Substitutions in an antibody Fv against a Roseobacteraceae response regulator

The target is a response regulator from Roseobacteraceae, or possibly one domain of it: MTFRILHVDDDVLFCEFVQAIFTEEEGYEVVSRQSADDALASVEDLQPDVIIVDIMMPTTGGLVLVQELRQIPATAQTPVILLSARSGHLEQYDSFREIASVRLTKPIQPDVLRSEVKAIRAKGGTGDRQGP

The starting heavy and light chains, each numbered sequentially, are: VH: DVQLQESGPSLVKPSQTLSLTCSVTGDSLTNGILSWIRKFPGNRLEYMGYVDYKGKTAYNPSLKSRISITRDTSKNQYYLDLNSVTTEDTATYYCANDDTGYWGQGTLVTVSA VL: DIVLTQSPATLSVTPGNSVSLSCRASQSIWSPLHWYQQKSHESPRLLIKYADTLESGIPSRFSGSGSGTDFTLSINSVETEDFGMYFCQQDFSYPYTFGGGTKLEIK

Every structure here, and every gain, loss or lack of change in binding, is a computational estimate rather than a measurement.

Heavy D99E, in CDR-H3, would make binding about the same on this prediction. The aspartate only grazes the target from R86 to H89. The longer glutamate rests against target S87 and hydrogen bonds to it and to the backbone of H89, but these contacts bring no clear benefit. The starting design remains the parent sequence.

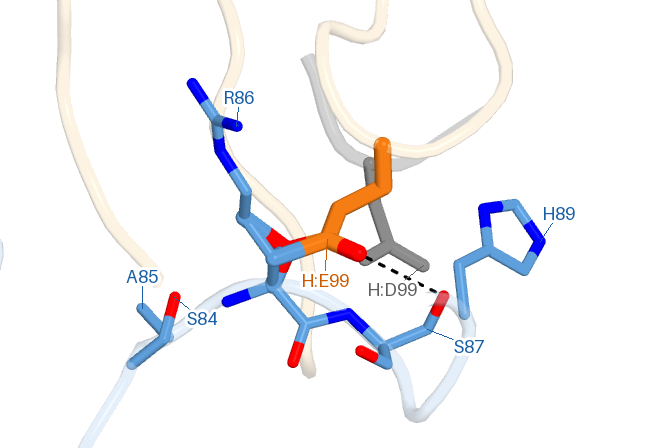
Heavy D99E near target R86, S87 and H89, with the old binder overlaid on the new pose, the old side chain in gray, the new in orange and target residues in blue. These views use one predicted model apiece and draw its polar contacts as dashes; a bond that most other predictions lack is treated as absent in the text.

Think of heavy I33V with heavy D98P as a predicted upgrade to binding. In CDR-H1, the smaller valine keeps the isoleucine's contact with target M56 and also meets R86. In CDR-H3, proline gives up a salt bridge to target R86 and lies against that residue instead, while neighboring heavy D99 gains a hydrogen bond to the backbone of target G88. Proline may hold the loop in a useful shape, though the effects of the two substitutions cannot be separated. Both enter the parent sequence.

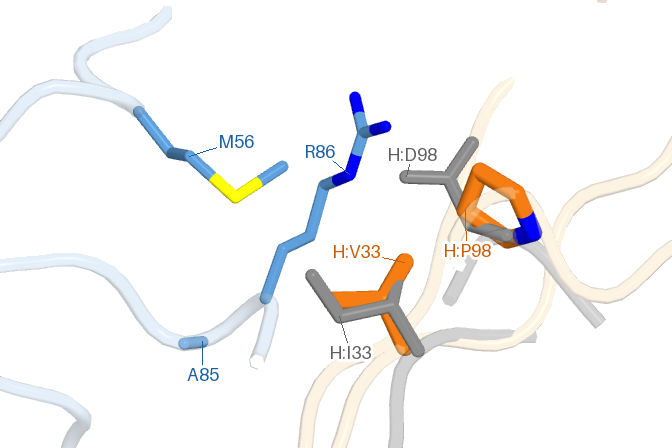
Heavy I33V and D98P beside target M56, A85 and R86, with the old binder overlaid on the new pose.

With heavy K56D and heavy D99E installed, the Fv is predicted to be a far inferior binder, and it can no longer be placed reliably on the target. In the parent sequence, heavy K56 in CDR-H2 forms salt bridges with target D10 and D54 and hydrogen bonds to the M56 backbone. An aspartate there would face like charges, which makes it the natural suspect. However, heavy D99 now has a salt bridge to target R86 and hydrogen bonds to S87 and G88, so lengthening it may no longer be harmless. Neither substitution is kept.

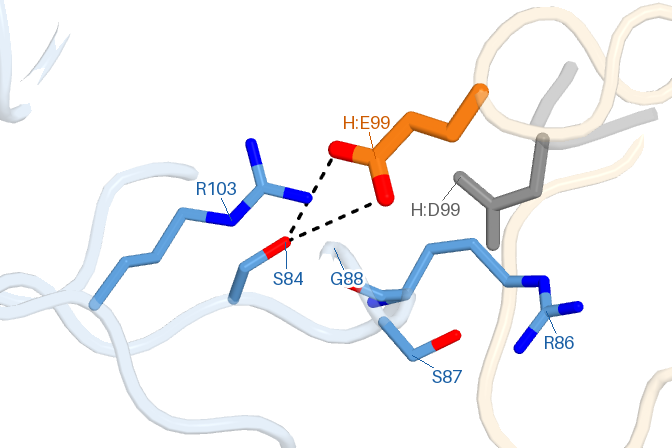
Heavy D99E with target S84, R86, S87, G88 and R103.

Next we look at light S93N with light Y94Q, in CDR-L3, and the predicted call is enhanced binding. Where serine hardly reaches target V64, asparagine sits against it and hydrogen bonds to the backbone of G61. Glutamine trades the tyrosine's contact with target P58 for a hydrogen bond to the M57 backbone. Amide side chains plausibly suit this target loop because its backbone offers polar partners. The pair is carried forward.

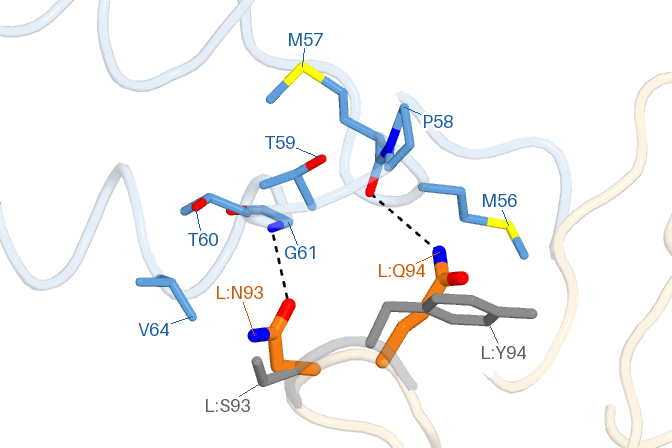
Light S93N and Y94Q along target M56 to G61 and V64.

By this prediction, light D91E with light N93L would make binding much weaker. Glutamate preserves the CDR-L3 salt bridge to target R86, but leucine cannot hydrogen bond to G61 and only skims V64. Hydrogen bonds also disappear elsewhere, from heavy D99 and light Y50 to target G88 and from light S28 to target Q67. Either the longer acid or the lost amide could be unsettling the fit. The parent sequence stands.

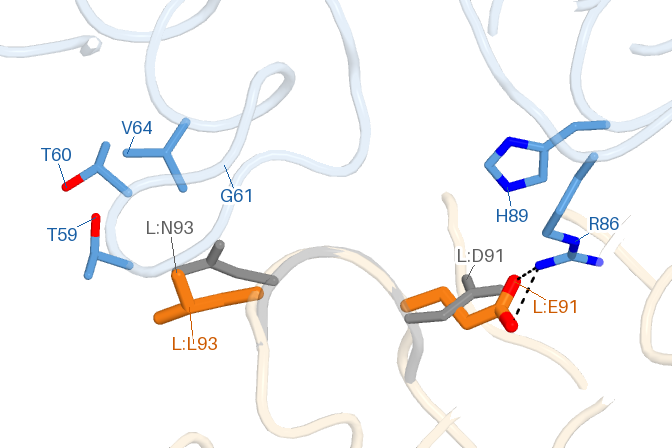
Light D91E and N93L with target T59 to G61, V64, R86 and H89.

Consider light Y96K, also in CDR-L3, a severe predicted downgrade to binding. The tyrosine makes only glancing contact with target M56, R86 and H89, yet with lysine the model finds no convincing arrangement of the complex. A likely reason is that the new positive charge lies close to target R86, competing for the binder's acidic groups. The substitution is dropped.

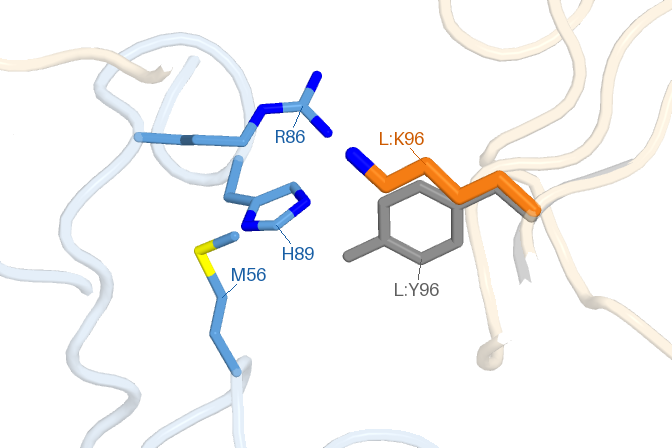
Light Y96K near target M56, R86 and H89, with the variant overlaid on the earlier design's pose.

Carrying light W30K and light F92Y, the variant is expected to prove an inferior binder. The CDR-L1 tryptophan spreads across target V66, Q67 and I99, all in helices, whereas lysine retains only I99. Tyrosine at light 92 keeps the phenylalanine's contacts with target L63 and V64 and hydrogen bonds to Q67, though light S28 loses its own bond to Q67. Removing a broad ring from a largely hydrophobic surface seems the likelier cost, but this pair alone cannot establish that. Neither is retained.

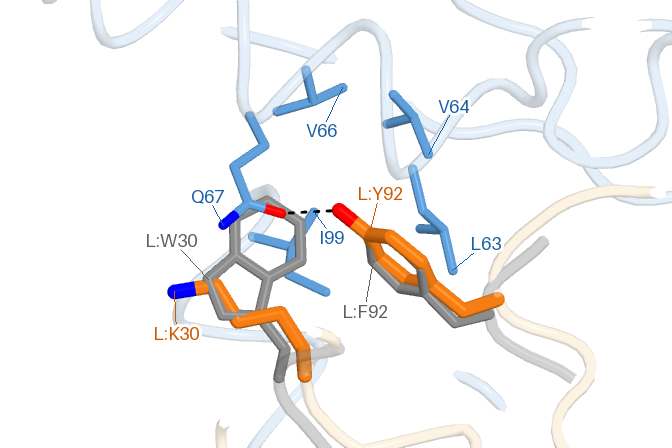
Light W30K and F92Y against target L63, V64, V66, Q67 and I99.

For light S31I with light T53A, the predicted call is little change in binding. Isoleucine in CDR-L1 exchanges the serine's hydrogen bond to target S95 for nonpolar contact with L90 and Y93. Alanine in CDR-L2 touches target Y93, as threonine does. Light Y50 gains contact with target L90 but loses hydrogen bonds to the G88 and H89 backbone, so added packing may simply offset lost polar contacts. The parent sequence is unchanged.

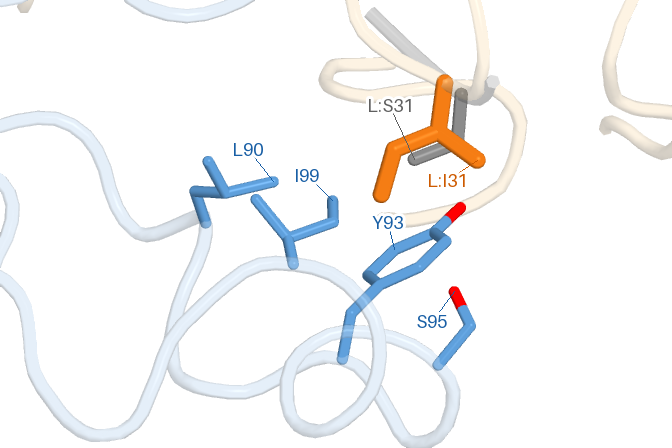
Light S31I among target L90, Y93, S95 and I99.

On this prediction, heavy A58L would make binding stronger. The CDR-H2 alanine has no persistent contact with the target, while leucine reaches the loop residues M56, M57 and P58. Light Y96 also settles against target M56, and the heavy P98 backbone hydrogen bonds to target R86, although light Q94 loses its bond to target M57. Covering a hydrophobic patch that alanine is too short to reach is the simplest explanation. The leucine joins the parent sequence.

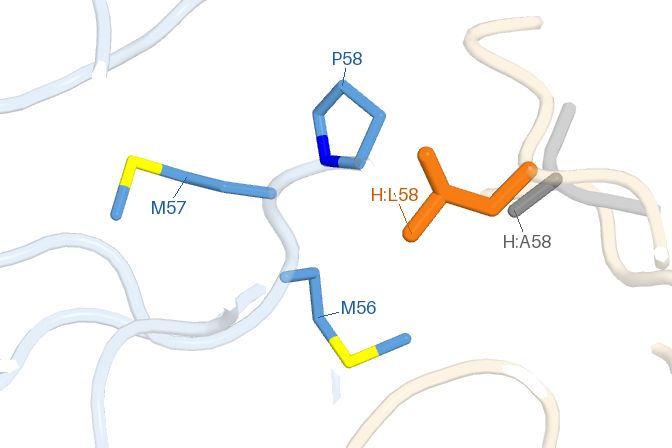
Heavy A58L beside target M56, M57 and P58.

Light Y96L can be thought of as a predicted upgrade to binding. The tyrosine now lies against target M56, whereas leucine merely brushes R86, and heavy V33 loses its contact with R86 too. The contacts do not explain the gain. Taken with the lysine variant, it suggests that this position prefers an uncharged, fairly compact side chain. The substitution is kept.

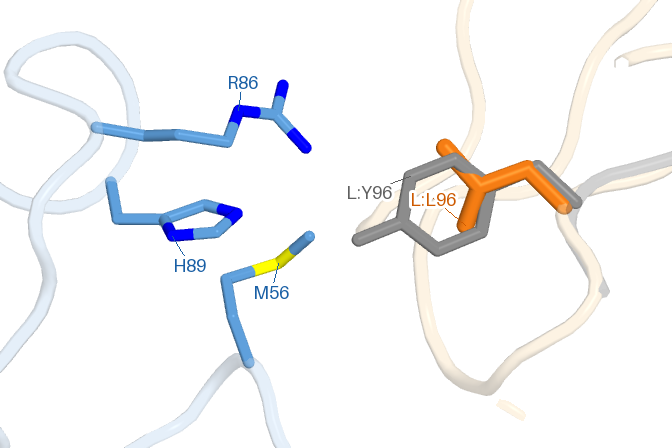
Light Y96L with target M56, R86 and H89.

With light F92Y installed alone, the Fv is predicted to be a roughly equivalent binder. Either ring covers target L63, V64 and Q67. Around it, small changes run both ways: light W30, for example, leaves target V66 and picks up S95 and F96. That the hydroxyl is tolerated points to W30K as the problem in the earlier pair, although the parent sequence has changed since then. Phenylalanine stays.

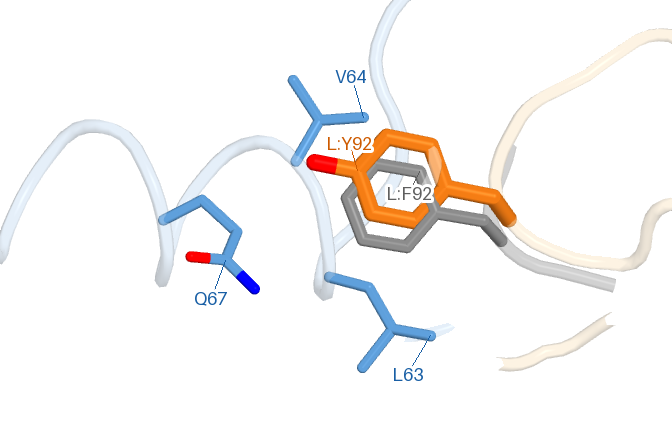
Light F92Y against target L63, V64 and Q67.

Turning to light T53E with light F92L, the prediction is reduced binding. Glutamate loses the threonine's contact with target Y93 and scarcely reaches Q92. Leucine still meets target L63 and V64 but not Q67, and light P32 comes away from target F96. The smaller side chain may cover the helix less well than a ring, and the acid may be unwelcome near target Y93, but either could account for the loss. Both are set aside.

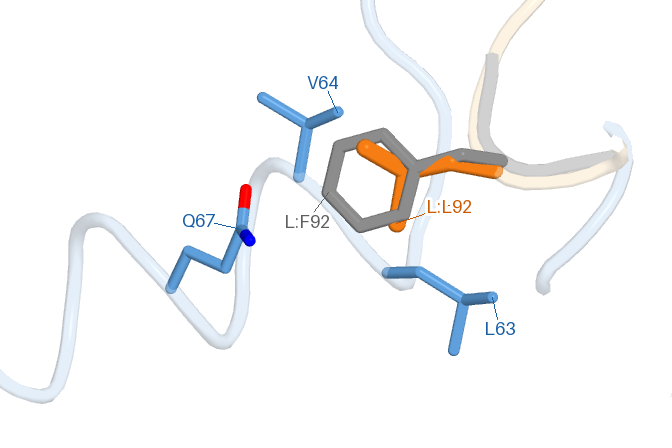
Light F92L against target L63, V64 and Q67.

Heavy Y53P together with light D91Q would, as modelled, make binding far weaker, leaving no trustworthy pose. In the parent sequence, the CDR-H2 tyrosine lies across target A85, K106 and P107, and light D91 forms a salt bridge with target R86. Proline removes the aromatic surface and could distort the loop, while glutamine removes the charge. Either could be enough, and neither is adopted.

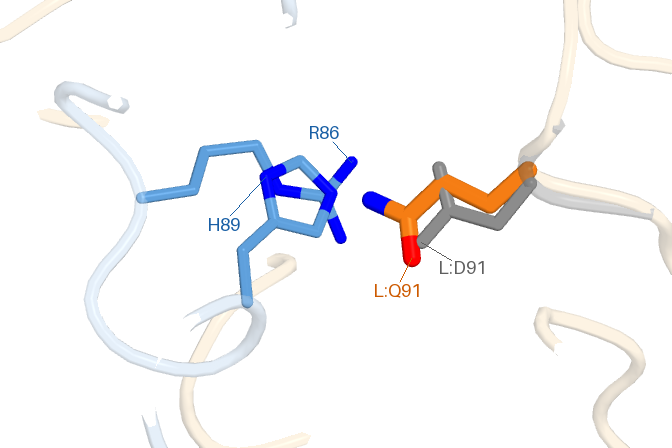
Light D91Q near target R86 and H89, with the variant overlaid on the earlier design's pose.

Think of heavy D99N as a large predicted downgrade to binding. Asparagine is nearly the same shape as aspartate and keeps the hydrogen bonds to target S87, but the salt bridge to R86 and the contacts with G88 are gone. CDR-H2 loosens as well, with heavy Y50, D52 and L58 losing contact with target R86, A85 and M57 respectively. This argues that the negative charge itself matters, consistent with glutamate being tolerated in the starting design. Aspartate remains.

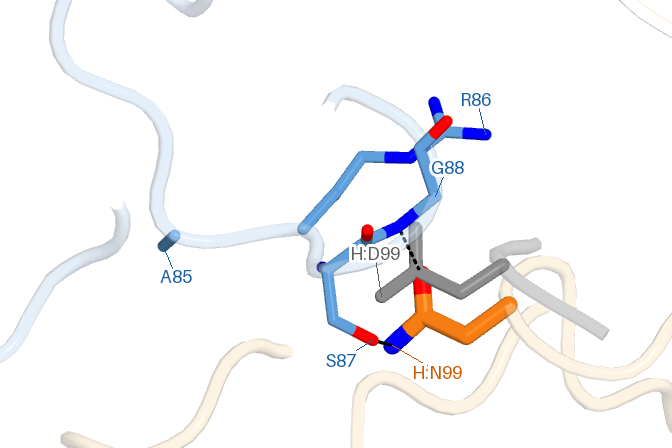
Heavy D99N with target A85, R86, S87 and G88.

With heavy Y53F in place, the variant is expected to prove about as good a binder as the parent sequence. Phenylalanine makes the same contacts as tyrosine, with target A85, K106 and P107. The ring apparently does the work and the hydroxyl adds little. Tyrosine is retained.

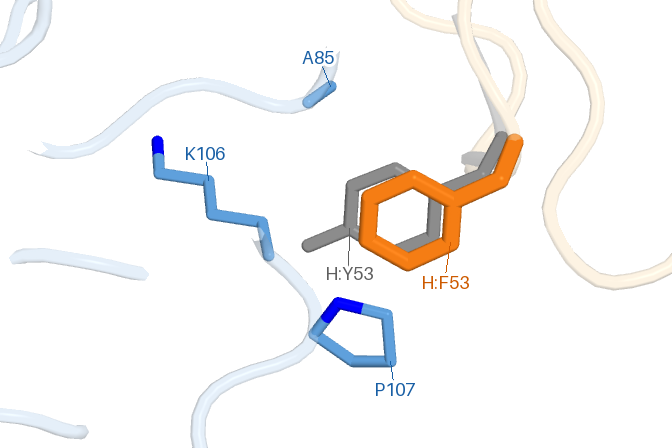
Heavy Y53F beside target A85, K106 and P107.

For light N93S with light Q94Y, which restore the starting residues, the predicted call is reduced binding. Serine loses the hydrogen bond to the target G61 backbone and most of the contact with V64. At light 94, glutamine and tyrosine alike only skirt target M56, M57 and T59. The contacts therefore favor light N93 as the more useful of the pair, though it is never changed alone. The parent sequence keeps both amides.

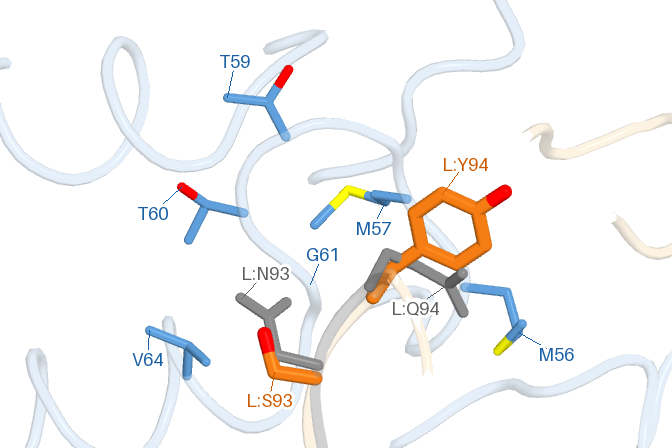
Light N93S and Q94Y with target M56, M57, T59 to G61 and V64.

The best design overall carries heavy I33V, A58L and D98P with light S93N, Y94Q and Y96L. It has a confidently modelled interface and is predicted to bind far better than the starting design: VH: DVQLQESGPSLVKPSQTLSLTCSVTGDSLTNGVLSWIRKFPGNRLEYMGYVDYKGKTLYNPSLKSRISITRDTSKNQYYLDLNSVTTEDTATYYCANPDTGYWGQGTLVTVSA VL: DIVLTQSPATLSVTPGNSVSLSCRASQSIWSPLHWYQQKSHESPRLLIKYADTLESGIPSRFSGSGSGTDFTLSINSVETEDFGMYFCQQDFNQPLTFGGGTKLEIK

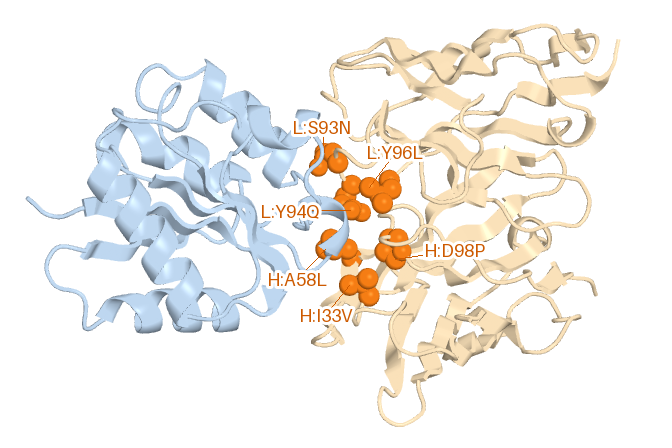
The whole final complex, with the target in pale blue, the binder in pale orange and side chains that differ from the start as orange spheres.

The predictions favor a binder that meets target R86 with negative charge, from heavy D99 and light D91, with heavy P98 alongside. The evidence is clearest at heavy 99, where even the matching amide is costly. Nearby, light 96 does best as leucine and poorly as lysine. The acidic target residues D10, D11 and D54 pair with heavy K54 and K56, so those are best left positive.

The remaining surface favors hydrophobic cover: leucine at heavy 58 over target M56 to P58, an aromatic ring at heavy 53 over target A85, K106 and P107, and light W30 with phenylalanine or tyrosine at light 92 along the target helix from L63 to Q67. Light 93 appears to want an amide that can reach the target G61 backbone, while light 31 and 53 tolerate at least the isoleucine and alanine pair. The changes to avoid are removing acids or adding a positive charge around target R86 and, on the less direct evidence of paired substitutions, reversing the charge at heavy 56 or giving up those aromatic rings.